# Edits to a nanobody against a thioredoxin family protein

The target was a thioredoxin family protein from Comamonadaceae.

Target sequence: MDEGTREIGPRLWVIALCAGWCGVCRDWRPAFLATARAHPEWRFAWVDVEDEDEAMGGVDITTFPSVLIARGREALFFGAIGPSQAALERLASALENQPALLPGDAQALLERLLPEVLPRTST

Starting nanobody, numbered sequentially along the chain: QVQLQESGGGLVQAGGSLRLSCAASGNTSSFKNAGWYRQAPGKEREFVAAIYVGDITNYADSVKGRFTISRDNAKNTVYLQMNSLKPEDTAVYYCASLSYSYWGQGTQVTVSS

Folding the sequences together gives this model.
Amino acid sequence: MDEGTREIGPRLWVIALCAGWCGVCRDWRPAFLATARAHPEWRFAWVDVEDEDEAMGGVDITTFPSVLIARGREALFFGAIGPSQAALERLASALENQPALLPGDAQALLERLLPEVLPRTST
Amino acid sequence: QVQLQESGGGLVQAGGSLRLSCAASGNTSSFKNAGWYRQAPGKEREFVAAIYVGDITNYADSVKGRFTISRDNAKNTVYLQMNSLKPEDTAVYYCASLSYSYWGQGTQVTVSS
């Protein structure tokens, strides 16, 4: 018996980084929410970067939509994504078992979001 | 930091094909997530295609079935094969490192009718 060695990391966070004035983001939000419903094993948050300006710190999102994907406290991906459910699902699935190798500013952003912003903005 | 150089743009008749290249230099180990955007005069820059870790691809609806993104890891180069080109595809095409918003200088694609 291999006690099924499960993936041992914490659950994924899939964090949208969007703005309320952004039309592409508004159009994408239904696909984001559908992804959340299809993946109860992952955690999802929709963060408005202007509402959360303090937590964003010096990080500037110049291309929307953008996402931050993390496993627990480890940032795995930070950057722009084309606005589709299928792309988000494939990317998150591929990253789930990858080592975390992001530079410190994406990791620092994640650490600022985790304590209060993500619990409040979870969907 | 990574530096990106696009090439392969030019003038082509509608229905034709072009292949764009984006060569990365500098810290090439960081060029894992790459994409193409385009900007026509008077319009906002728009997403065209992306290739992510694990060779996962993503395309704008307007280019699906006509454009293909690929890469050659040995050459640290990302490609955009553009087939069945239309005048609406006329734009400056930018290569990007998607994680840190590094951009190339752009290459002009002009599709004549």

All structures and changes in binding described here were predicted, not measured.

## CDR2 position 58, CDR3 and CDR1

The N58->D variant was predicted to bind the target far better than the starting nanobody, which had no reliable binding pose. In CDR2, D58 lay against target G82 and A87 and hydrogen-bonded to the backbone and side chain of target S84. A carboxylate probably suited these donors, which sat in a loop just before a helix. This variant became the parent.

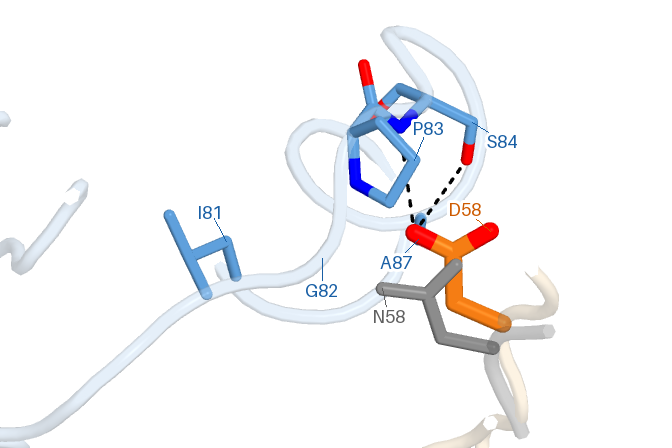
N58->D, with the old side chain in gray, the new one in orange and target residues including G82, S84 and A87 in blue. These views use one predicted model apiece and draw its polar contacts as dashes; some don't hold up in repeat predictions, and the text doesn't count them.

The S99->T variant was a better predicted binder than the parent and replaced it. In CDR3, S99 had only grazed target F78 and G79, whereas T99 hydrogen-bonded to the F78 backbone. The branched side chain may have held its hydroxyl more steadily against this target strand.

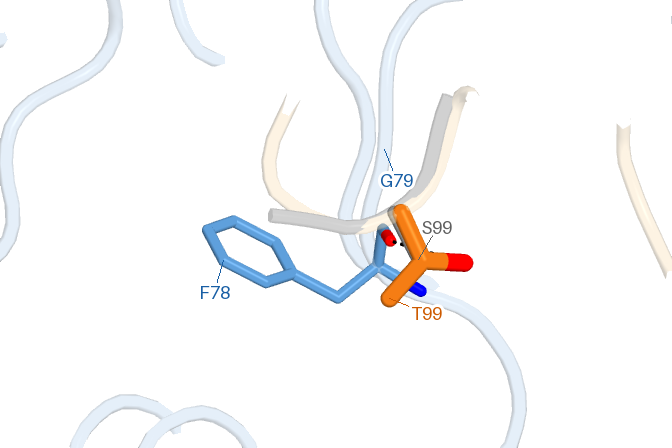
S99->T beside target F78 and G79.

With D58->N/Y100->R, predicted affinity fell sharply. The binder could no longer be placed reliably. In the parent, D58 had engaged target S84 and A87, while Y100 in CDR3 had touched target F78, P103 and D105 and hydrogen-bonded to the A106 backbone. This variant alone could not separate the two edits.

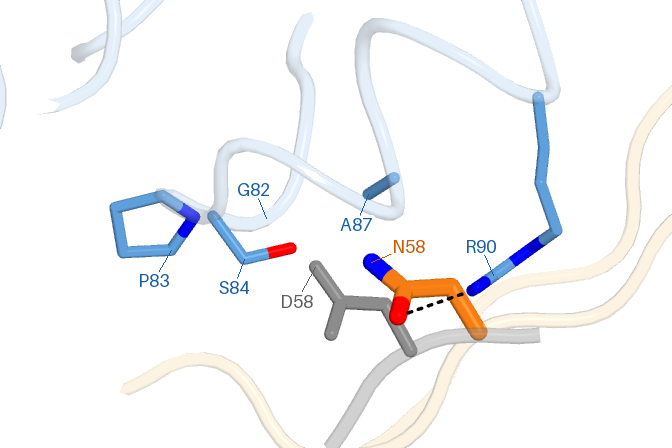
D58->N near target S84, A87 and R90.

The single D58->N variant was predicted to bind far worse than the parent. Reversion alone sufficed to lose a defined pose, leaving the effect of Y100->R unknown. Asparagine is similar in size to aspartate, so the charge probably mattered near target S84.

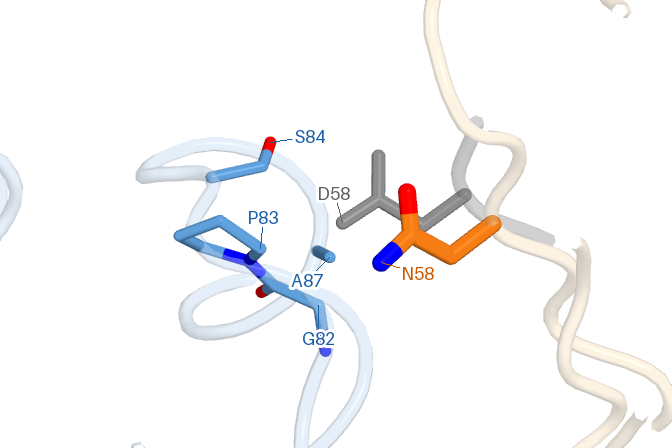
D58->N beside target G82, P83, S84 and A87.

The D58->Q/S101->T variant was a far weaker predicted binder than the parent. Q58 rested on target G82 and A87 and hydrogen-bonded to the G82 backbone instead of S84. In CDR3, S101 had brushed target T62 and T63, and T101 brushed only T62. The lost bonds to target S84 were a plausible cause, although either edit could have contributed.

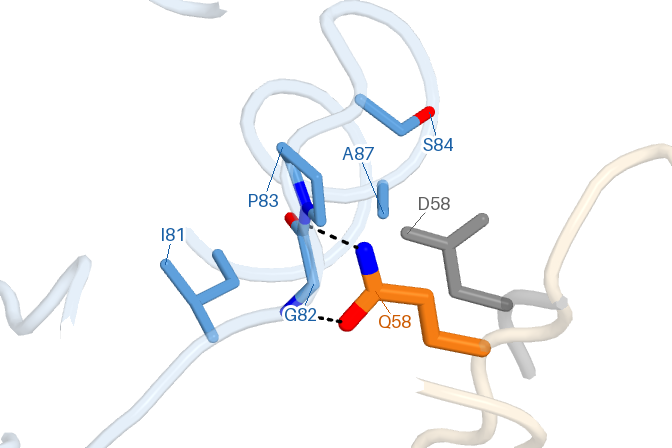
D58->Q near target G82, S84 and A87.

The binder was modified by N33->V/T99->F, and its computed affinity dropped steeply. In the parent, N33 of CDR1 had rested on target F77, and T99 had hydrogen-bonded to the target F78 backbone. The variant had no dependable pose. Phenylalanine lacks the hydroxyl for that bond and may have crowded the strand, while valine replaced an amide with a branched, nonpolar group. The loss could not be assigned to either edit.

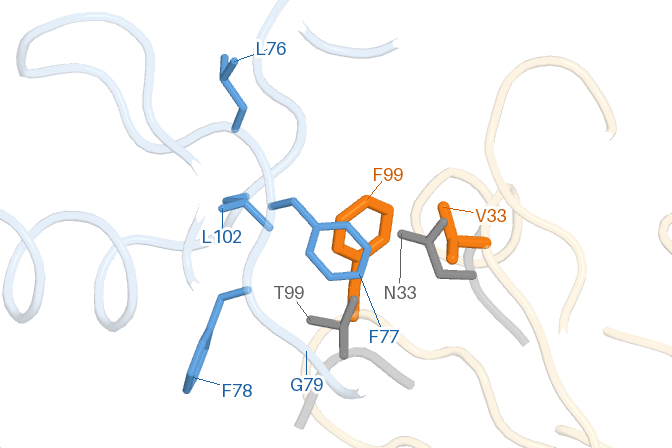
N33->V/T99->F near target F77, F78 and G79.

The variant carrying D58->Q alone was predicted to bind far worse than the parent. It could not be positioned reliably, so S101->T was not needed for a large loss. Glutamine is neutral and one carbon longer than aspartate, and the results with both amides suggested a preference for a carboxylate beside target S84 and A87. The parent kept D58.

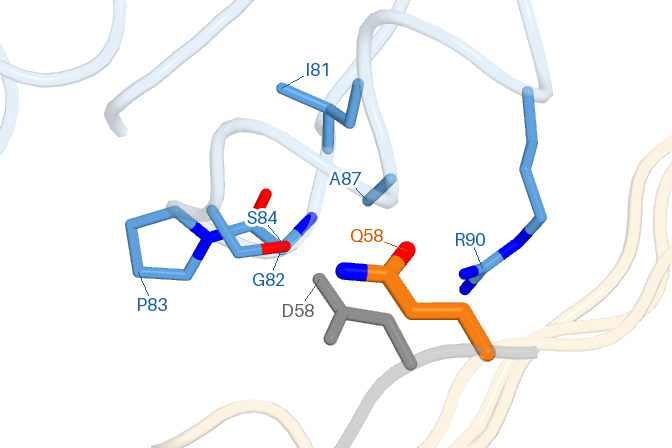
D58->Q near target G82, S84, A87 and R90.

## CDR2 positions 52 to 56

The Y52->H variant was a worse predicted binder than the parent. Y52 had nestled against target F77, I81 and L91 and hydrogen-bonded to the G82 backbone. H52 kept only the contacts with F77 and L91, probably because its smaller ring had less reach. Elsewhere, binder I56 came to touch target A94 and binder D58 formed a salt bridge with target R90, but these gains apparently did not compensate.

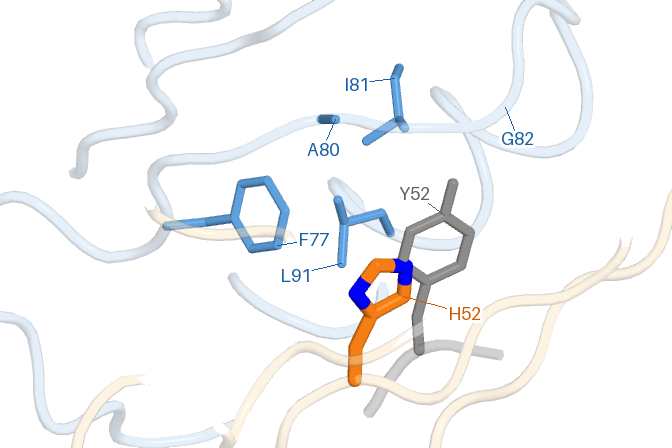
Y52->H among target F77, I81, G82 and L91.

With Y52->D, modelled affinity fell far below that of the parent, and no clear pose emerged. Aspartate offers no ring to cover target F77, I81 and L91, and burying its charge against that nonpolar surface would probably be costly.

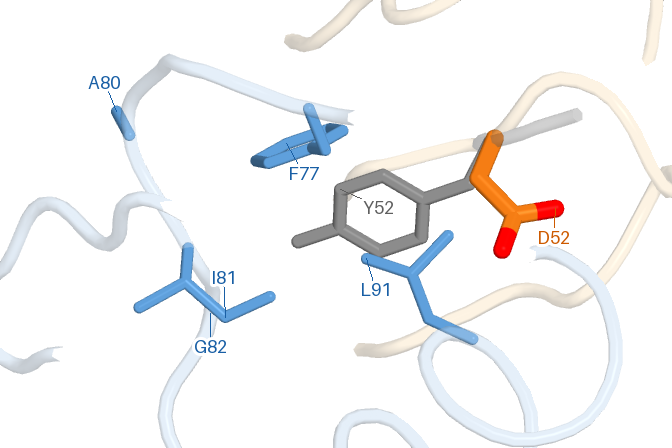
The Y52->D variant overlaid on the parent's pose, with target F77, I81, G82 and L91.

The Y52->W variant was predicted to bind far worse than the parent, and its placement was uncertain. Tryptophan is aromatic, but it is bulkier than tyrosine and has no hydroxyl to offer target G82. Together, the three replacements suggested that this site favored both the shape of tyrosine and its polar tip. Y52 was retained.

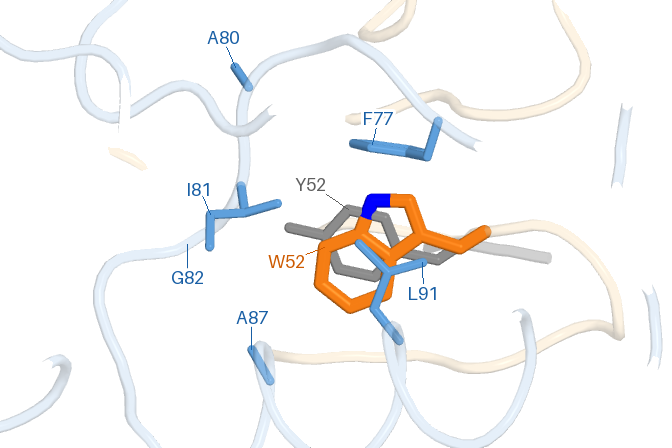
Y52->W near target F77, I81, G82, A87 and L91.

The V53->R/G54->I variant was a better predicted binder and became the new parent. V53 had touched only target L95, and G54 had made no lasting contact. R53 lay along target L95 and L101 and hydrogen-bonded to the backbones of L76 and P99, while I54 covered target A94 and Q98. The larger side chains probably helped by extending the interface over the helix end and the following loop, although neither edit was tested alone. Meanwhile, binder I56 shifted from target R90 to A94, binder D58 lost its bond to the target S84 side chain, and binder Y100 lost contact with target F78.

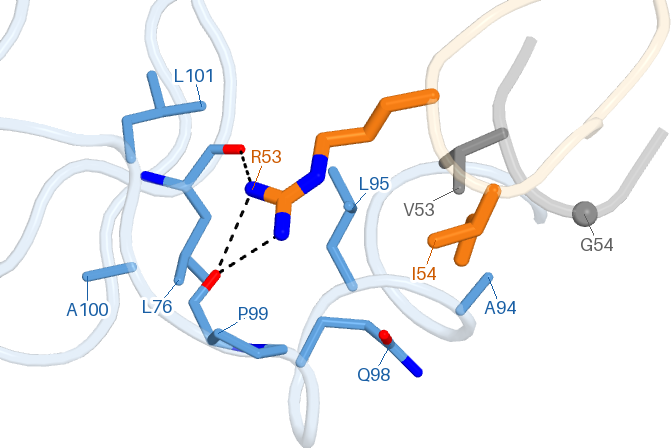
V53->R/G54->I near target L76, A94, L95, Q98, P99 and L101.

When the binder was modified by I56->L, its predicted affinity held about steady. L56 leaned on target R90 and L91, whereas I56 had leaned on A94, and binder I54 gained a contact with target L95. The two isomers seemed to cover this helix comparably well. The parent kept I56.

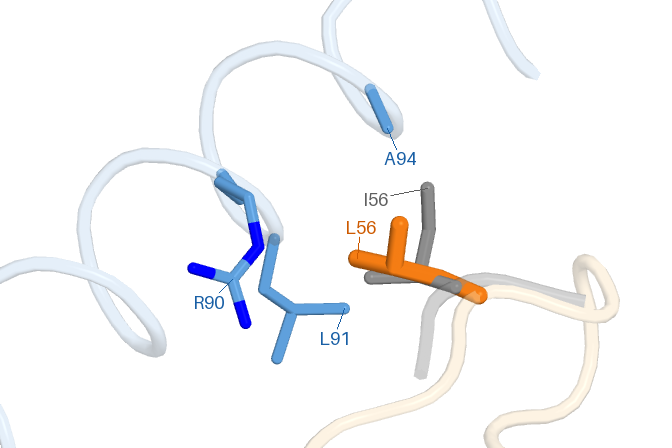
I56->L beside target R90, L91 and A94.

## Binder positions facing the target strand

The N33->H variant was predicted to bind far worse than the parent. Both side chains rested on target F77, so the contacts did not explain the loss. The larger ring may have fitted poorly at this CDR1 position, and N33 stayed.

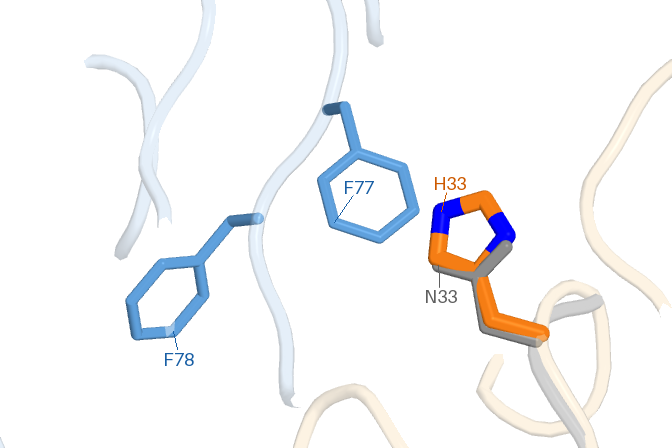
N33->H beside target F77 and F78.

The R53->Y variant was about as good a predicted binder as the parent. In CDR2, Y53 preserved the hydrogen bond to the target L76 backbone and the contact with L95. It gave up target P99 and L101 but reached F77, while binder I54 gained a contact with target L95. Positive charge therefore seemed dispensable here, provided that a long side chain could both pack and donate a hydrogen bond. The parent kept R53.

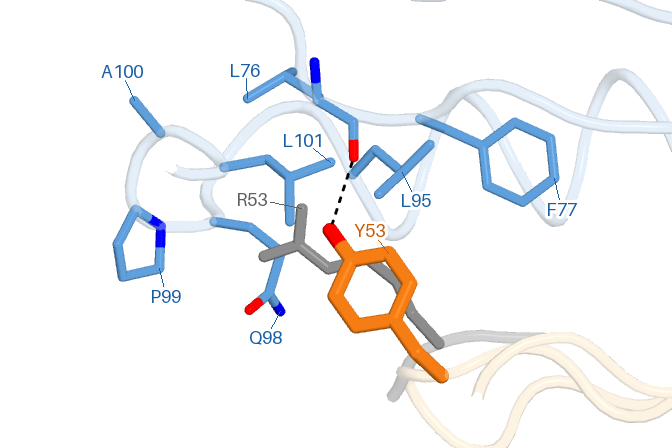
R53->Y near target L76, F77, L95, P99 and L101.

With T99->S, computed affinity fell below that of the parent. Both CDR3 residues touched target F78 and hydrogen-bonded to its backbone, so the contacts did not account for the difference. The result agreed with the earlier preference for threonine, whose methyl group may restrict motion or improve the fit. T99 was kept.

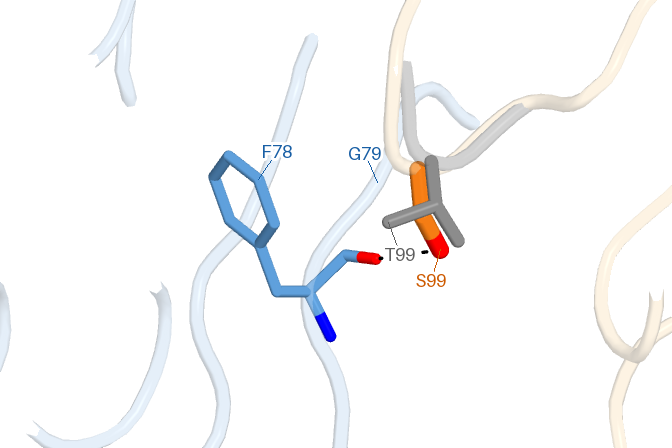
T99->S beside target F78 and G79.

The L98->F variant was predicted to bind far worse than the parent. In CDR3, both residues sat against target A80 and shared a main-chain hydrogen bond with it. However, binder T99 lost both its bond and its packing with target F78, and binder I56 left target A94, although binder D58 regained its bond to target S84. The bulkier ring may have displaced its neighbor from the strand. The edit was not carried forward.

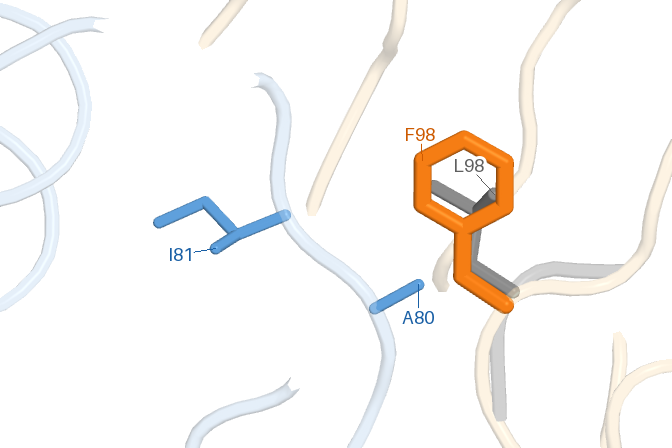
L98->F beside target A80 and I81.

## The whole interface

The best design carried N58->D/S99->T/V53->R/G54->I. It was predicted to bind far better than the starting nanobody, with a well-defined interface.

Final sequence: QVQLQESGGGLVQAGGSLRLSCAASGNTSSFKNAGWYRQAPGKEREFVAAIYRIDITDYADSVKGRFTISRDNAKNTVYLQMNSLKPEDTAVYYCASLTYSYWGQGTQVTVSS

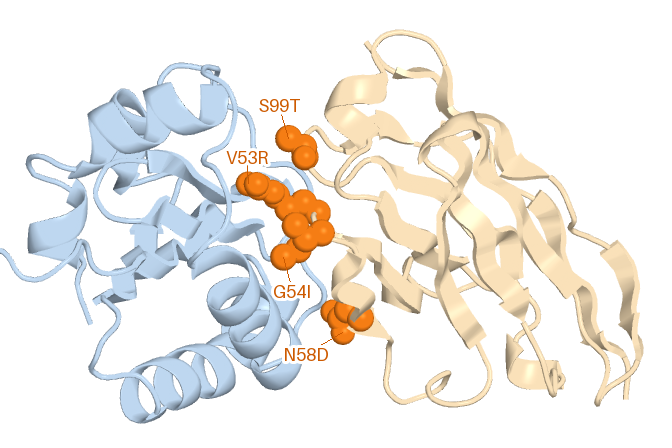
The final complex, with the target in pale blue, the binder in pale orange and the side chains that differ from the start as orange spheres.

The predictions favored a binder that gripped both the target strand from L76 to A80 and the adjoining loop and helix. In CDR2, they favored aspartate at position 58, which first engaged target S84 and, in the final model, touched A87 and formed a salt bridge with R90. Tyrosine was preferred at binder position 52, spanning target F77, I81 and L91 and bonding to G82. Binder position 53 accepted a long hydrogen-bond donor, arginine or tyrosine, alongside isoleucine at 54, while 56 accepted isoleucine or leucine.

Along the strand, the predictions favored binder N33 on target F77, binder T99 on target F78 and binder L98 on target A80. Further modelled contacts joined framework F47 to target G82 and P83, the binder T57 backbone to target R90, and binder S101 to target T62 and T63, although their importance was not tested separately. The predictions disfavored neutral amides at binder position 58, histidine, aspartate or tryptophan at 52, serine at 99, and the rings tried at 33 and 98.